Designing a nanobody against a Micrococcales helix-turn-helix protein

The target is a helix-turn-helix protein from Micrococcales, possibly a single domain of it. Its site combines helices and loops, with charged side chains alongside leucines.

Target sequence: MQQAPNESDVIRPKWYRARSMRSLGVAVRDARETRGLTQDELADLISSSRPTLSRLERGASVSAETVLEALARCGYEMVVVPRGSQVTVS

Starting nanobody: EVQLVESGGGLVQPGGSLTLSCAASGSISSIDFVAWYRQAPGKKRELVAGIYSDGDTLYMDSVKGRFTISRDNAKNSVYLQMNSLRAEDTAVYYCAARDLSNKRKDYWGQGTLVTVSS

Predicted structure:
């Protein structure tokens, strides 16, 4: 992938590995930005607030429901696997 | 360089239907995200529904199942079918196009008023 942004298509990672709230927050931010949504817009879509979503993206504690709803609106779901598993997404 | 013109607003009774249209003066097929927003008097503008270049859609919860966003690239237009309208749907509706490539530029229409009243 080159450094320049794409002209007509966004590239969405097939999956994210998130083993901490910090890495989960980074994944949520990247998923949101790739969908072209502002924090306000995503917060409204999940009936939350921009400050709550900002906290999530910085790795602060929020409800699991908030995380799941935010990811769903960005086209992702969470999968639970044994730690150390190798994961592939087709 | 994309100009957007909304149409289809008007007065409708609760439970009624309207179709809003958003006609673009540039190719809308190259725009990553096109959406309808609404703003009621004294309230902030909110995203109602959106559609991506790959056809994927988003809806706010209160309109899901009642509103359907669609695009017709041949007519260079985006539509919002609004069914089962309620008083709380009363607002000025805006079409917006968001270019996510360079600059992330937004293009906005002038708005079309929808009034739901008996």
């Amino acid at each position: 992938m080159q450094q320049a942004p794409n002209e007509s298509d966004v590239i969405r990672p097939k999956w994210y590995r998130a083993r901490s709230m910090r890495s989960l927050g980074v994944a949520v931010r990247d998923a949101r930005e790739t969908r072209g949504l502002t924090q306000d817009e995503l917060a409204d879509l999940i009936s939350s607030s921009r400050p709550t979503l900002s906290r999530l993206e910085r790795g602060a504690s929020v409800s699991a429901e908030t995380v799941l709803e935010a990811l769903a609106r960005c086209g992702y779901e969470m999968v639970v696997v044994p730690r150390g598993s190798q994961v592939t997404v087709s | 360089e994309v100009q957007l013109v909304e149409s289809g607003g008007g007065l409708v009774q609760p439970g009624g239907s309207l179709t809003l249209s958003c006609a673009a003066s540039g190719s809308i097929s190259s725009i990553d995200f096109v959406a309808w927003y609404r703003q009621a008097p004294g309230k902030k503008r909110e995203l109602v529904a959106g559609i991506y270049s790959d056809g994927d859609t988003l809806y706010m919860d209160s309109v899901k199942g009642r509103f359907t966003i669609s695009r017709d690239n041949a007519k260079n237009s985006v539509y919002l079918q609004m069914n089962s309208l309620r008083a709380e749907d009363t607002a000025v509706y805006y079409c917006a196009a968001r270019d996510l490539s360079n600059k992330r530029k937004d293009y906005w229409g002038q708005g079309t008023l929808v009034t739901v009243s008996s």

Numbering runs sequentially along each chain, not by an antibody scheme, and residues are the binder's unless marked as the target's. All structures and outcomes here are computed predictions, untested by experiment.

At the start, Phe33, Leu47 and Leu58 cover the patch formed by target Leu37 and Leu45. Salt bridges join Lys44 to target Asp44, Asp54 to target Arg12, Asp56 to target Arg35, Asp61 to target Arg73, and Arg98 to target Glu41. Each round alters the best design so far, the incumbent, and is judged against it.

Problem 1. Do Tyr52Gln, Ser101Thr and Arg104Gly improve, impair or maintain binding?

Solution. They likely impair it. In CDR2, Tyr52 lies against target Arg35 and hydrogen bonds to its backbone, while the two CDR3 positions make little contact. Losing the ring may be the cost, but the variant cannot be placed reliably.

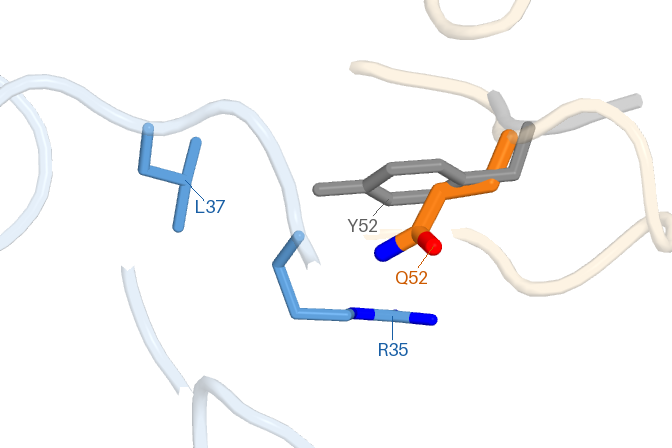
Tyr52Gln overlaid on the incumbent's pose near target Arg35 and Leu37, with the old side chain gray, the new orange and target residues blue. Each close-up shows one of several predicted models, with close polar atoms joined by dashes; only those that persist from model to model count as bonds in the text.

Problem 2. Would you expect Asp56Glu, Arg98Lys and Asp106Lys to help the binder engage?

Solution. No, they should hinder it. Asp56 and Arg98 keep their charges but change reach, which might strain their salt bridges, while Asp106, with no steady contact, reverses charge. No dependable pose emerges to show which matters.

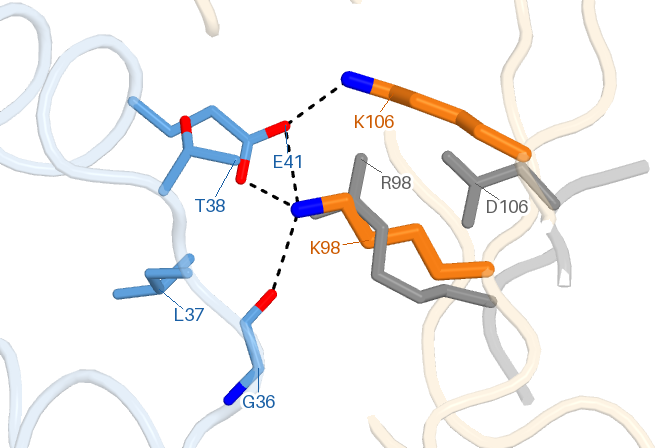
Arg98Lys and Asp106Lys with target Gly36 and Glu41.

Problem 3. Are Phe33Met, Arg98Lys and Arg104Lys tolerated without loss of affinity?

Solution. Yes, predicted affinity is about unchanged, and the incumbent stays. Met33 in CDR1 gives up packing on target Leu37, Lys98 keeps the hydrogen bond to target Gly36 but loses the salt bridge, and Lys104 remains peripheral. The binder shifts, losing other contacts including the Lys44 bridge, though new packing by framework Leu47 and Met60 may compensate.

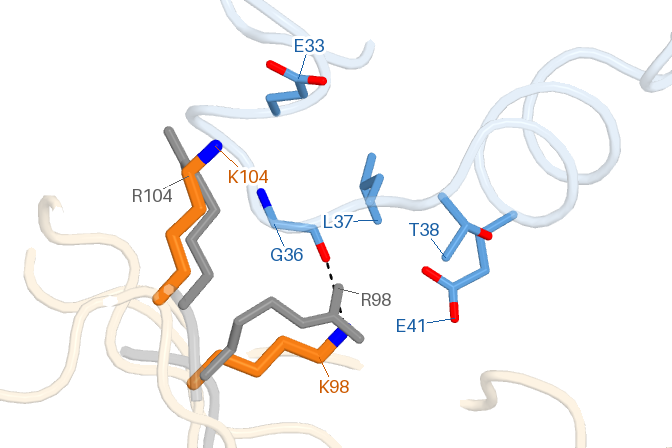
Arg98Lys and Arg104Lys with target Glu33, Gly36 and Glu41.

Problem 4. Do Phe33Tyr, Arg98Ser and Leu100Glu strengthen, weaken or preserve binding?

Solution. They likely weaken it, and the placement becomes uncertain. Serine cannot replace the Arg98 bridge to target Glu41, and glutamate brings charge to where Leu100 rests on target Val10 and Gly36. Either could hurt, as could the new hydroxyl near target Leu37.

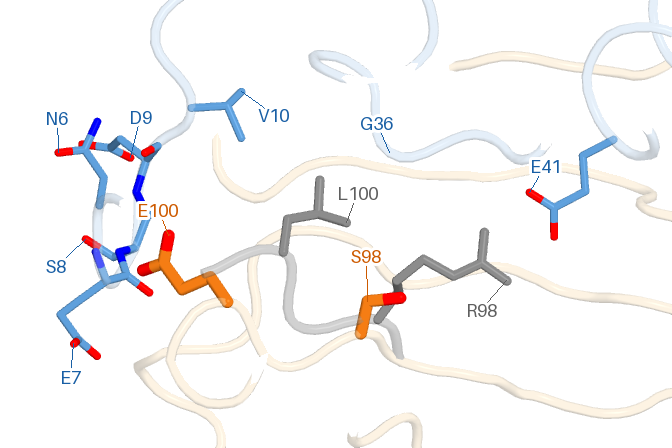
Leu100Glu and Arg98Ser overlaid on the incumbent's pose, with target Val10, Gly36 and Glu41.

Problem 5. Should Ser30Gly, Ser53Asn and Leu58Ile help engagement?

Solution. No, modelled engagement seems unaffected, and they are not kept. Position 30 has no steady contact, and Asn53 loses only a glancing touch with target Asp9. Ile58 sits more loosely than leucine against target Leu37 and Leu45, apparently at little cost.

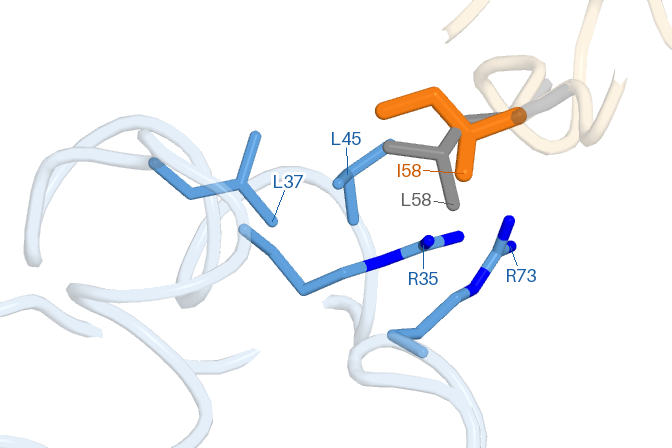
Leu58Ile with target Arg35, Leu37, Leu45 and Arg73.

Problem 6. Can the binder take Ser53Tyr, Arg98Asn and Ser101Tyr without losing affinity?

Solution. No, predicted affinity falls. Short, neutral asparagine cannot form a salt bridge with target Glu41, and bulky rings replace serines that made little contact. Without a reliable pose, lost charge pairing and crowding both remain possible.

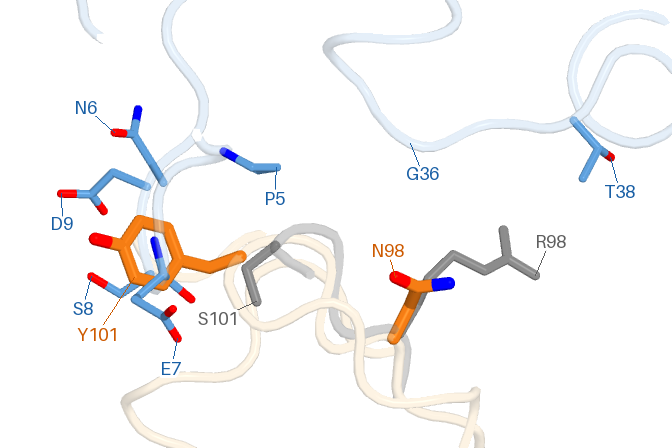
Arg98Asn and Ser101Tyr overlaid on the incumbent's pose, with target Asp9, Gly36 and Thr38.

Problem 7. Will Asp32His, Phe33Ile and Leu100Thr improve, impair or maintain binding?

Solution. They likely impair it, leaving no clear binding mode. Asp32 only grazes target Asp9, but Phe33 covers target Leu37 and Leu100 meets target Val10 and Gly36. Smaller side chains may fill those spaces poorly.

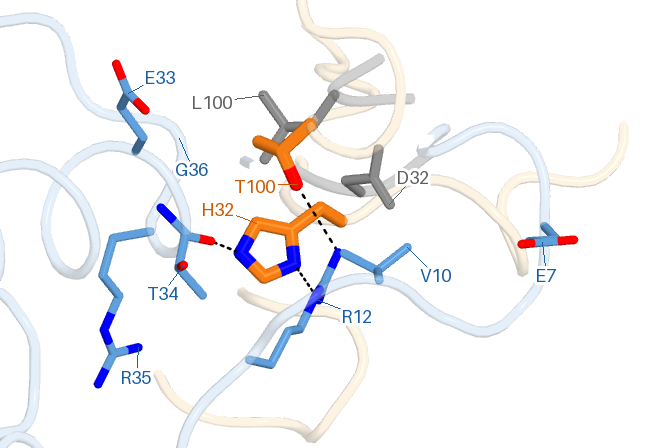
Asp32His and Leu100Thr with target Val10, Arg12 and Gly36.

Problem 8. Would Leu58Arg, Tyr59Arg and Arg98Met help the binder engage?

Solution. No, they should hinder it. Leu58 lies on the target's leucines and the Tyr59 backbone bonds to target Arg73, so arginines here plausibly meet greasy surface and like charge. Methionine also removes the charge facing target Glu41. The variant's pose is unresolved.

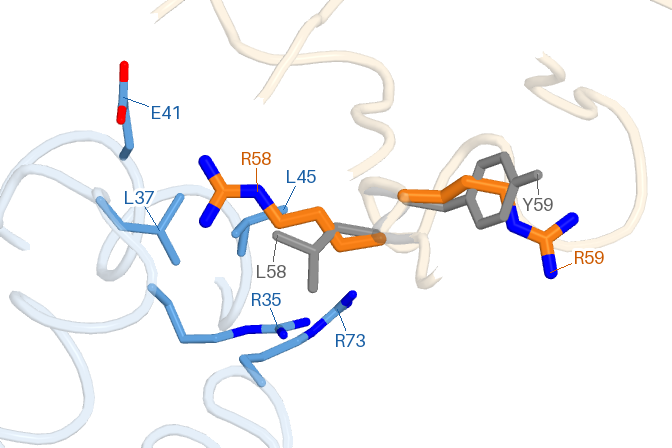
Leu58Arg and Tyr59Arg overlaid on the incumbent's pose, with target Leu37, Leu45 and Arg73.

Problem 9. Are Ser30Gly, Ser53Asn and Asp56Trp tolerated without loss of affinity?

Solution. Yes, and predicted affinity even improves greatly, making this the incumbent. Where Asp56 paired with target Arg35, Trp56 spreads across target Arg35, Arg73, Cys74 and Gly75 and hydrogen bonds to the backbone of that Arg73. A broad indole suits arginine's long, flat-tipped side chain and brings its own hydrogen bond donor. Asp54 takes over the bridge to target Arg35, Leu58 gains packing on target Arg73, and Asp61 bonds to target Ser47, while Leu100 leaves target Val10. Gly30 and Asn53 make no steady contact and brought no evident gain in round 5, so tryptophan is the probable cause, though it is not tested alone.

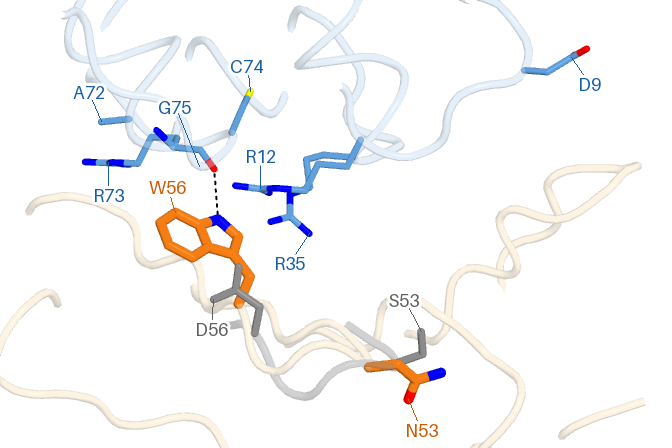
Asp56Trp and Ser53Asn with target Arg35, Arg73, Cys74 and Gly75.

Problem 10. Do Phe33Tyr, Trp56Tyr and Arg98Tyr improve, impair or maintain binding?

Solution. They likely impair it severely, and no trustworthy pose remains. Tyrosine may not match the indole's spread and backbone bond, but the Arg98 bridge goes too, so blame cannot be assigned. Phe33 only brushes target Leu37 in this incumbent.

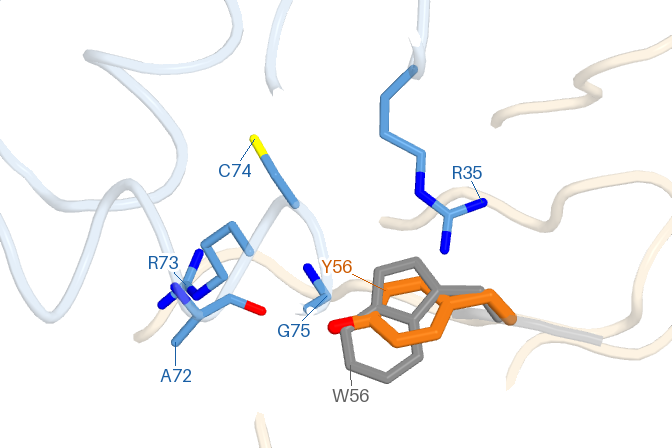
Trp56Tyr overlaid on the incumbent's pose, with target Arg35, Arg73 and Gly75.

Problem 11. Would you expect Leu58Thr, Arg98Gln and Arg104Tyr to aid engagement?

Solution. No, they should hinder it greatly. Threonine offers less nonpolar surface to target Leu37 and Arg73, and glutamine has no charge for target Glu41, whereas Arg104 had little contact to lose. Trp56 remains, yet does not secure a convincing pose.

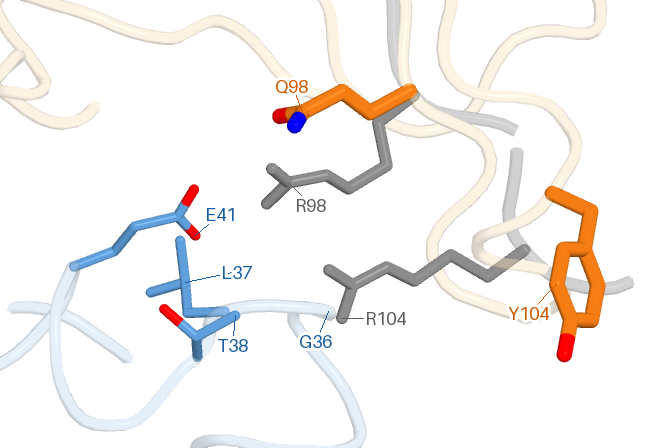
Arg104Tyr and Arg98Gln overlaid on the incumbent's pose, with target Gly36, Thr38 and Glu41.

Problem 12. Can the binder take Tyr52Asp, Trp56Ser and Tyr59Asp without losing affinity?

Solution. No, predicted affinity drops sharply. CDR2 loses three rings, including those resting on target Arg35. The complex cannot be modelled with confidence, but acids near the target's arginines seem no substitute for packing.

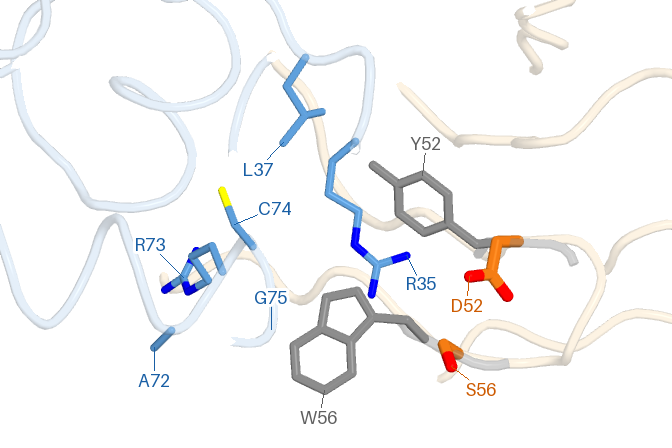
Trp56Ser and Tyr52Asp overlaid on the incumbent's pose, with target Arg35, Leu37 and Arg73.

Problem 13. Do Gly30Ser, Trp56Asp and Leu58Ile strengthen, weaken or preserve binding?

Solution. They likely weaken it greatly, with no settled pose. Position 30 lacks steady contact and Ile58 was tolerated in round 5, which points to the loss of indole packing on target Arg35 and Arg73 through Gly75.

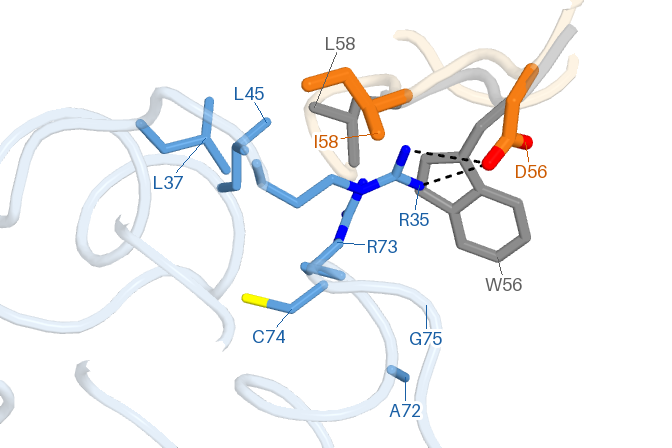
Trp56Asp and Leu58Ile with target Arg35, Leu37 and Arg73.

Problem 14. Should Asp54Trp, Trp56Thr and Leu58Asp help engagement?

Solution. No, they should hinder it badly. They remove the charge paired with target Arg35, shrink position 56 and put an acid beside target Leu37. The pose is uncertain, but a tryptophan at 54 evidently does not offset all this.

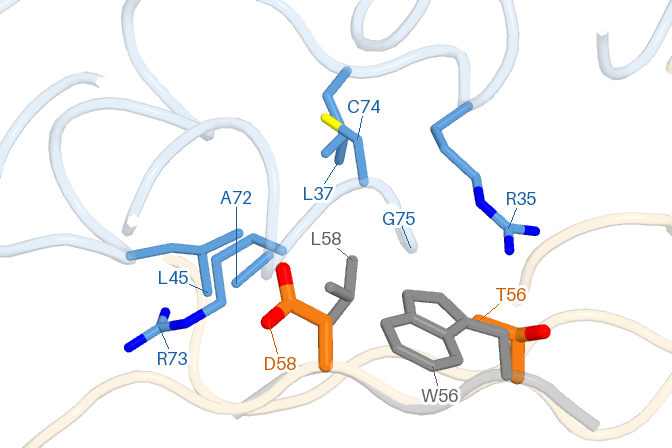
Trp56Thr and Leu58Asp overlaid on the incumbent's pose, with target Arg35, Leu37 and Arg73.

Problem 15. Are Asp54Asn, Arg98Tyr and Arg104Tyr tolerated without loss of affinity?

Solution. No, a large loss is predicted, and the binder finds no reliable position. Neutral replacements cannot keep the bridges to target Arg35 and Glu41, which probably matters more than the faint contacts of Arg104.

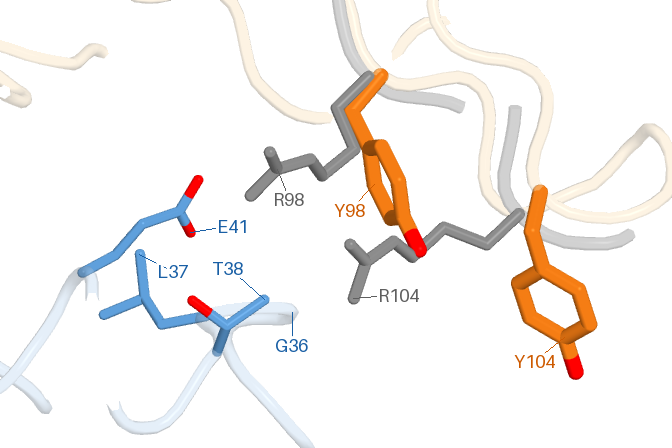
Arg98Tyr and Arg104Tyr overlaid on the incumbent's pose, with target Gly36, Thr38 and Glu41.

Problem 16. Will Trp56Asp, Leu58Ile and Arg98Lys improve, impair or maintain binding?

Solution. They likely impair it severely. Asp56 reclaims target Arg35 at the expense of Asp54, and Ile58 only skims the target's leucines. Lys98 preserves the bonds to target Gly36 and Glu41, and Tyr37 and Arg104 even gain contacts. The damage therefore seems to lie in CDR2, where a salt bridge from position 56 is a poor trade for the indole.

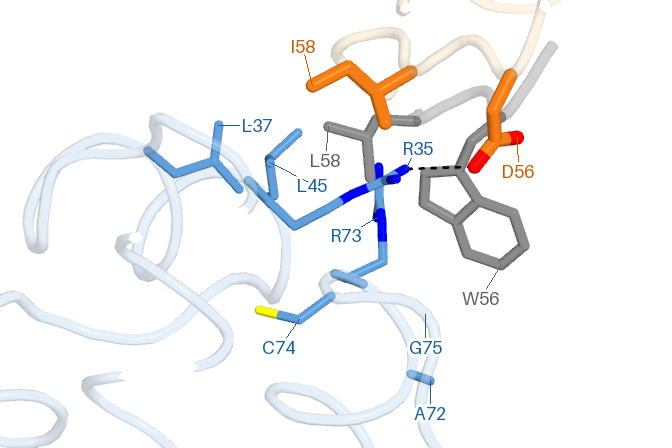
Trp56Asp and Leu58Ile with target Arg35, Leu37, Leu45 and Arg73.

Problem 17. Would Asp32Asn, Tyr52Phe and Leu58Ile help the binder engage?

Solution. Yes, they should help, and this becomes the incumbent. Phe52 gives up the hydrogen bond to the target Arg35 backbone but lies against both that residue and target Leu37, suggesting that the ring matters more than the hydroxyl. Ile58 keeps the packing on target Leu37 and Arg73, and Asn32 has no steady contact. Trp56 packing and the Tyr59 bond to target Arg73 are lost, so contacts explain the gain only partly, and no single substitution earns the credit.

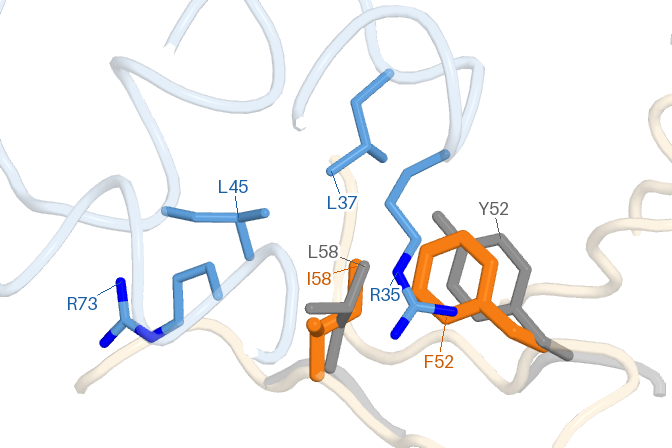
Leu58Ile and Tyr52Phe with target Arg35, Leu37 and Arg73.

Problem 18. Can the binder take Trp56Glu, Leu100Lys and Arg104Lys without losing affinity?

Solution. No, predicted affinity falls steeply, leaving no credible pose. Glutamate can neither cover target Arg35 and Gly75 as the indole does nor donate its hydrogen bond. Lysine may also disturb the fit of position 100 against target Gly36, while the change at 104 is mild.

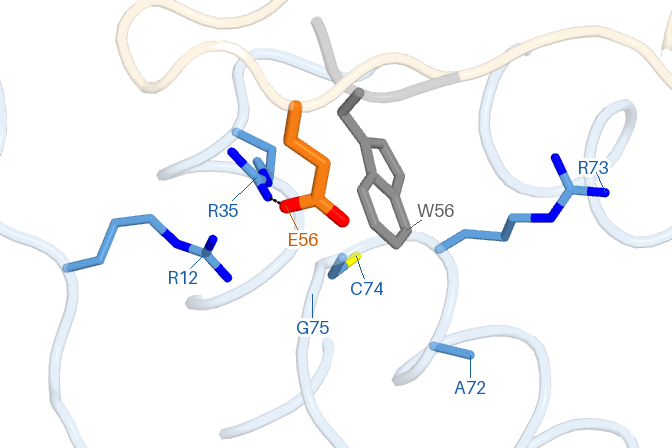
Trp56Glu with target Arg12, Arg35, Arg73 and Gly75.

The best design comes from round 17 and carries Ser30Gly, Asp32Asn, Tyr52Phe, Ser53Asn, Asp56Trp and Leu58Ile. It is predicted to bind far better than the start, with moderate confidence in its interface.

Final sequence: EVQLVESGGGLVQPGGSLTLSCAASGSISGINFVAWYRQAPGKKRELVAGIFNDGWTIYMDSVKGRFTISRDNAKNSVYLQMNSLRAEDTAVYYCAARDLSNKRKDYWGQGTLVTVSS

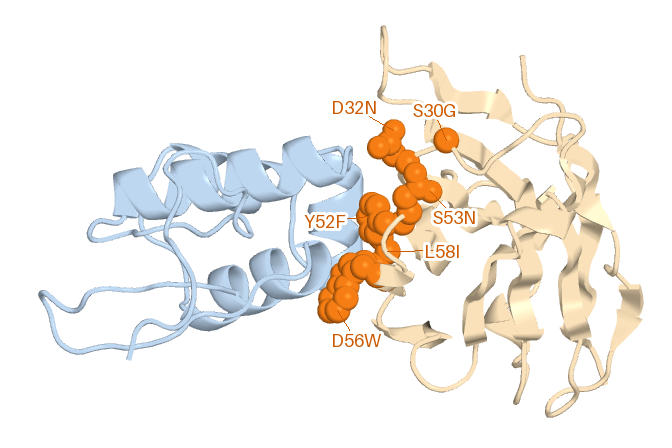
The final complex, with the target pale blue, the binder pale orange and side chains that differ from the start as orange spheres.

Against this target, the predictions favor a CDR2 that packs broadly: tryptophan at 56 over target Arg35 and Gly75, an aromatic ring at 52, and leucine or isoleucine at 58 against target Leu37 and Arg73, with Asp54 supplying the charge for target Arg35. Nonpolar Phe33, Leu47 and Leu100 complete the packing, while framework Tyr37, Lys44 and Asp61 meet target Glu41, Asp44 and Arg73 respectively.

They also favor a positive side chain at 98 for target Gly36 and Glu41, where lysine only sometimes reproduces arginine's contacts. Because substitutions came in groups, the cautions are inferences: avoid replacing Trp56, neutralizing position 98, or putting small polar or charged side chains at 52, 58 or 100.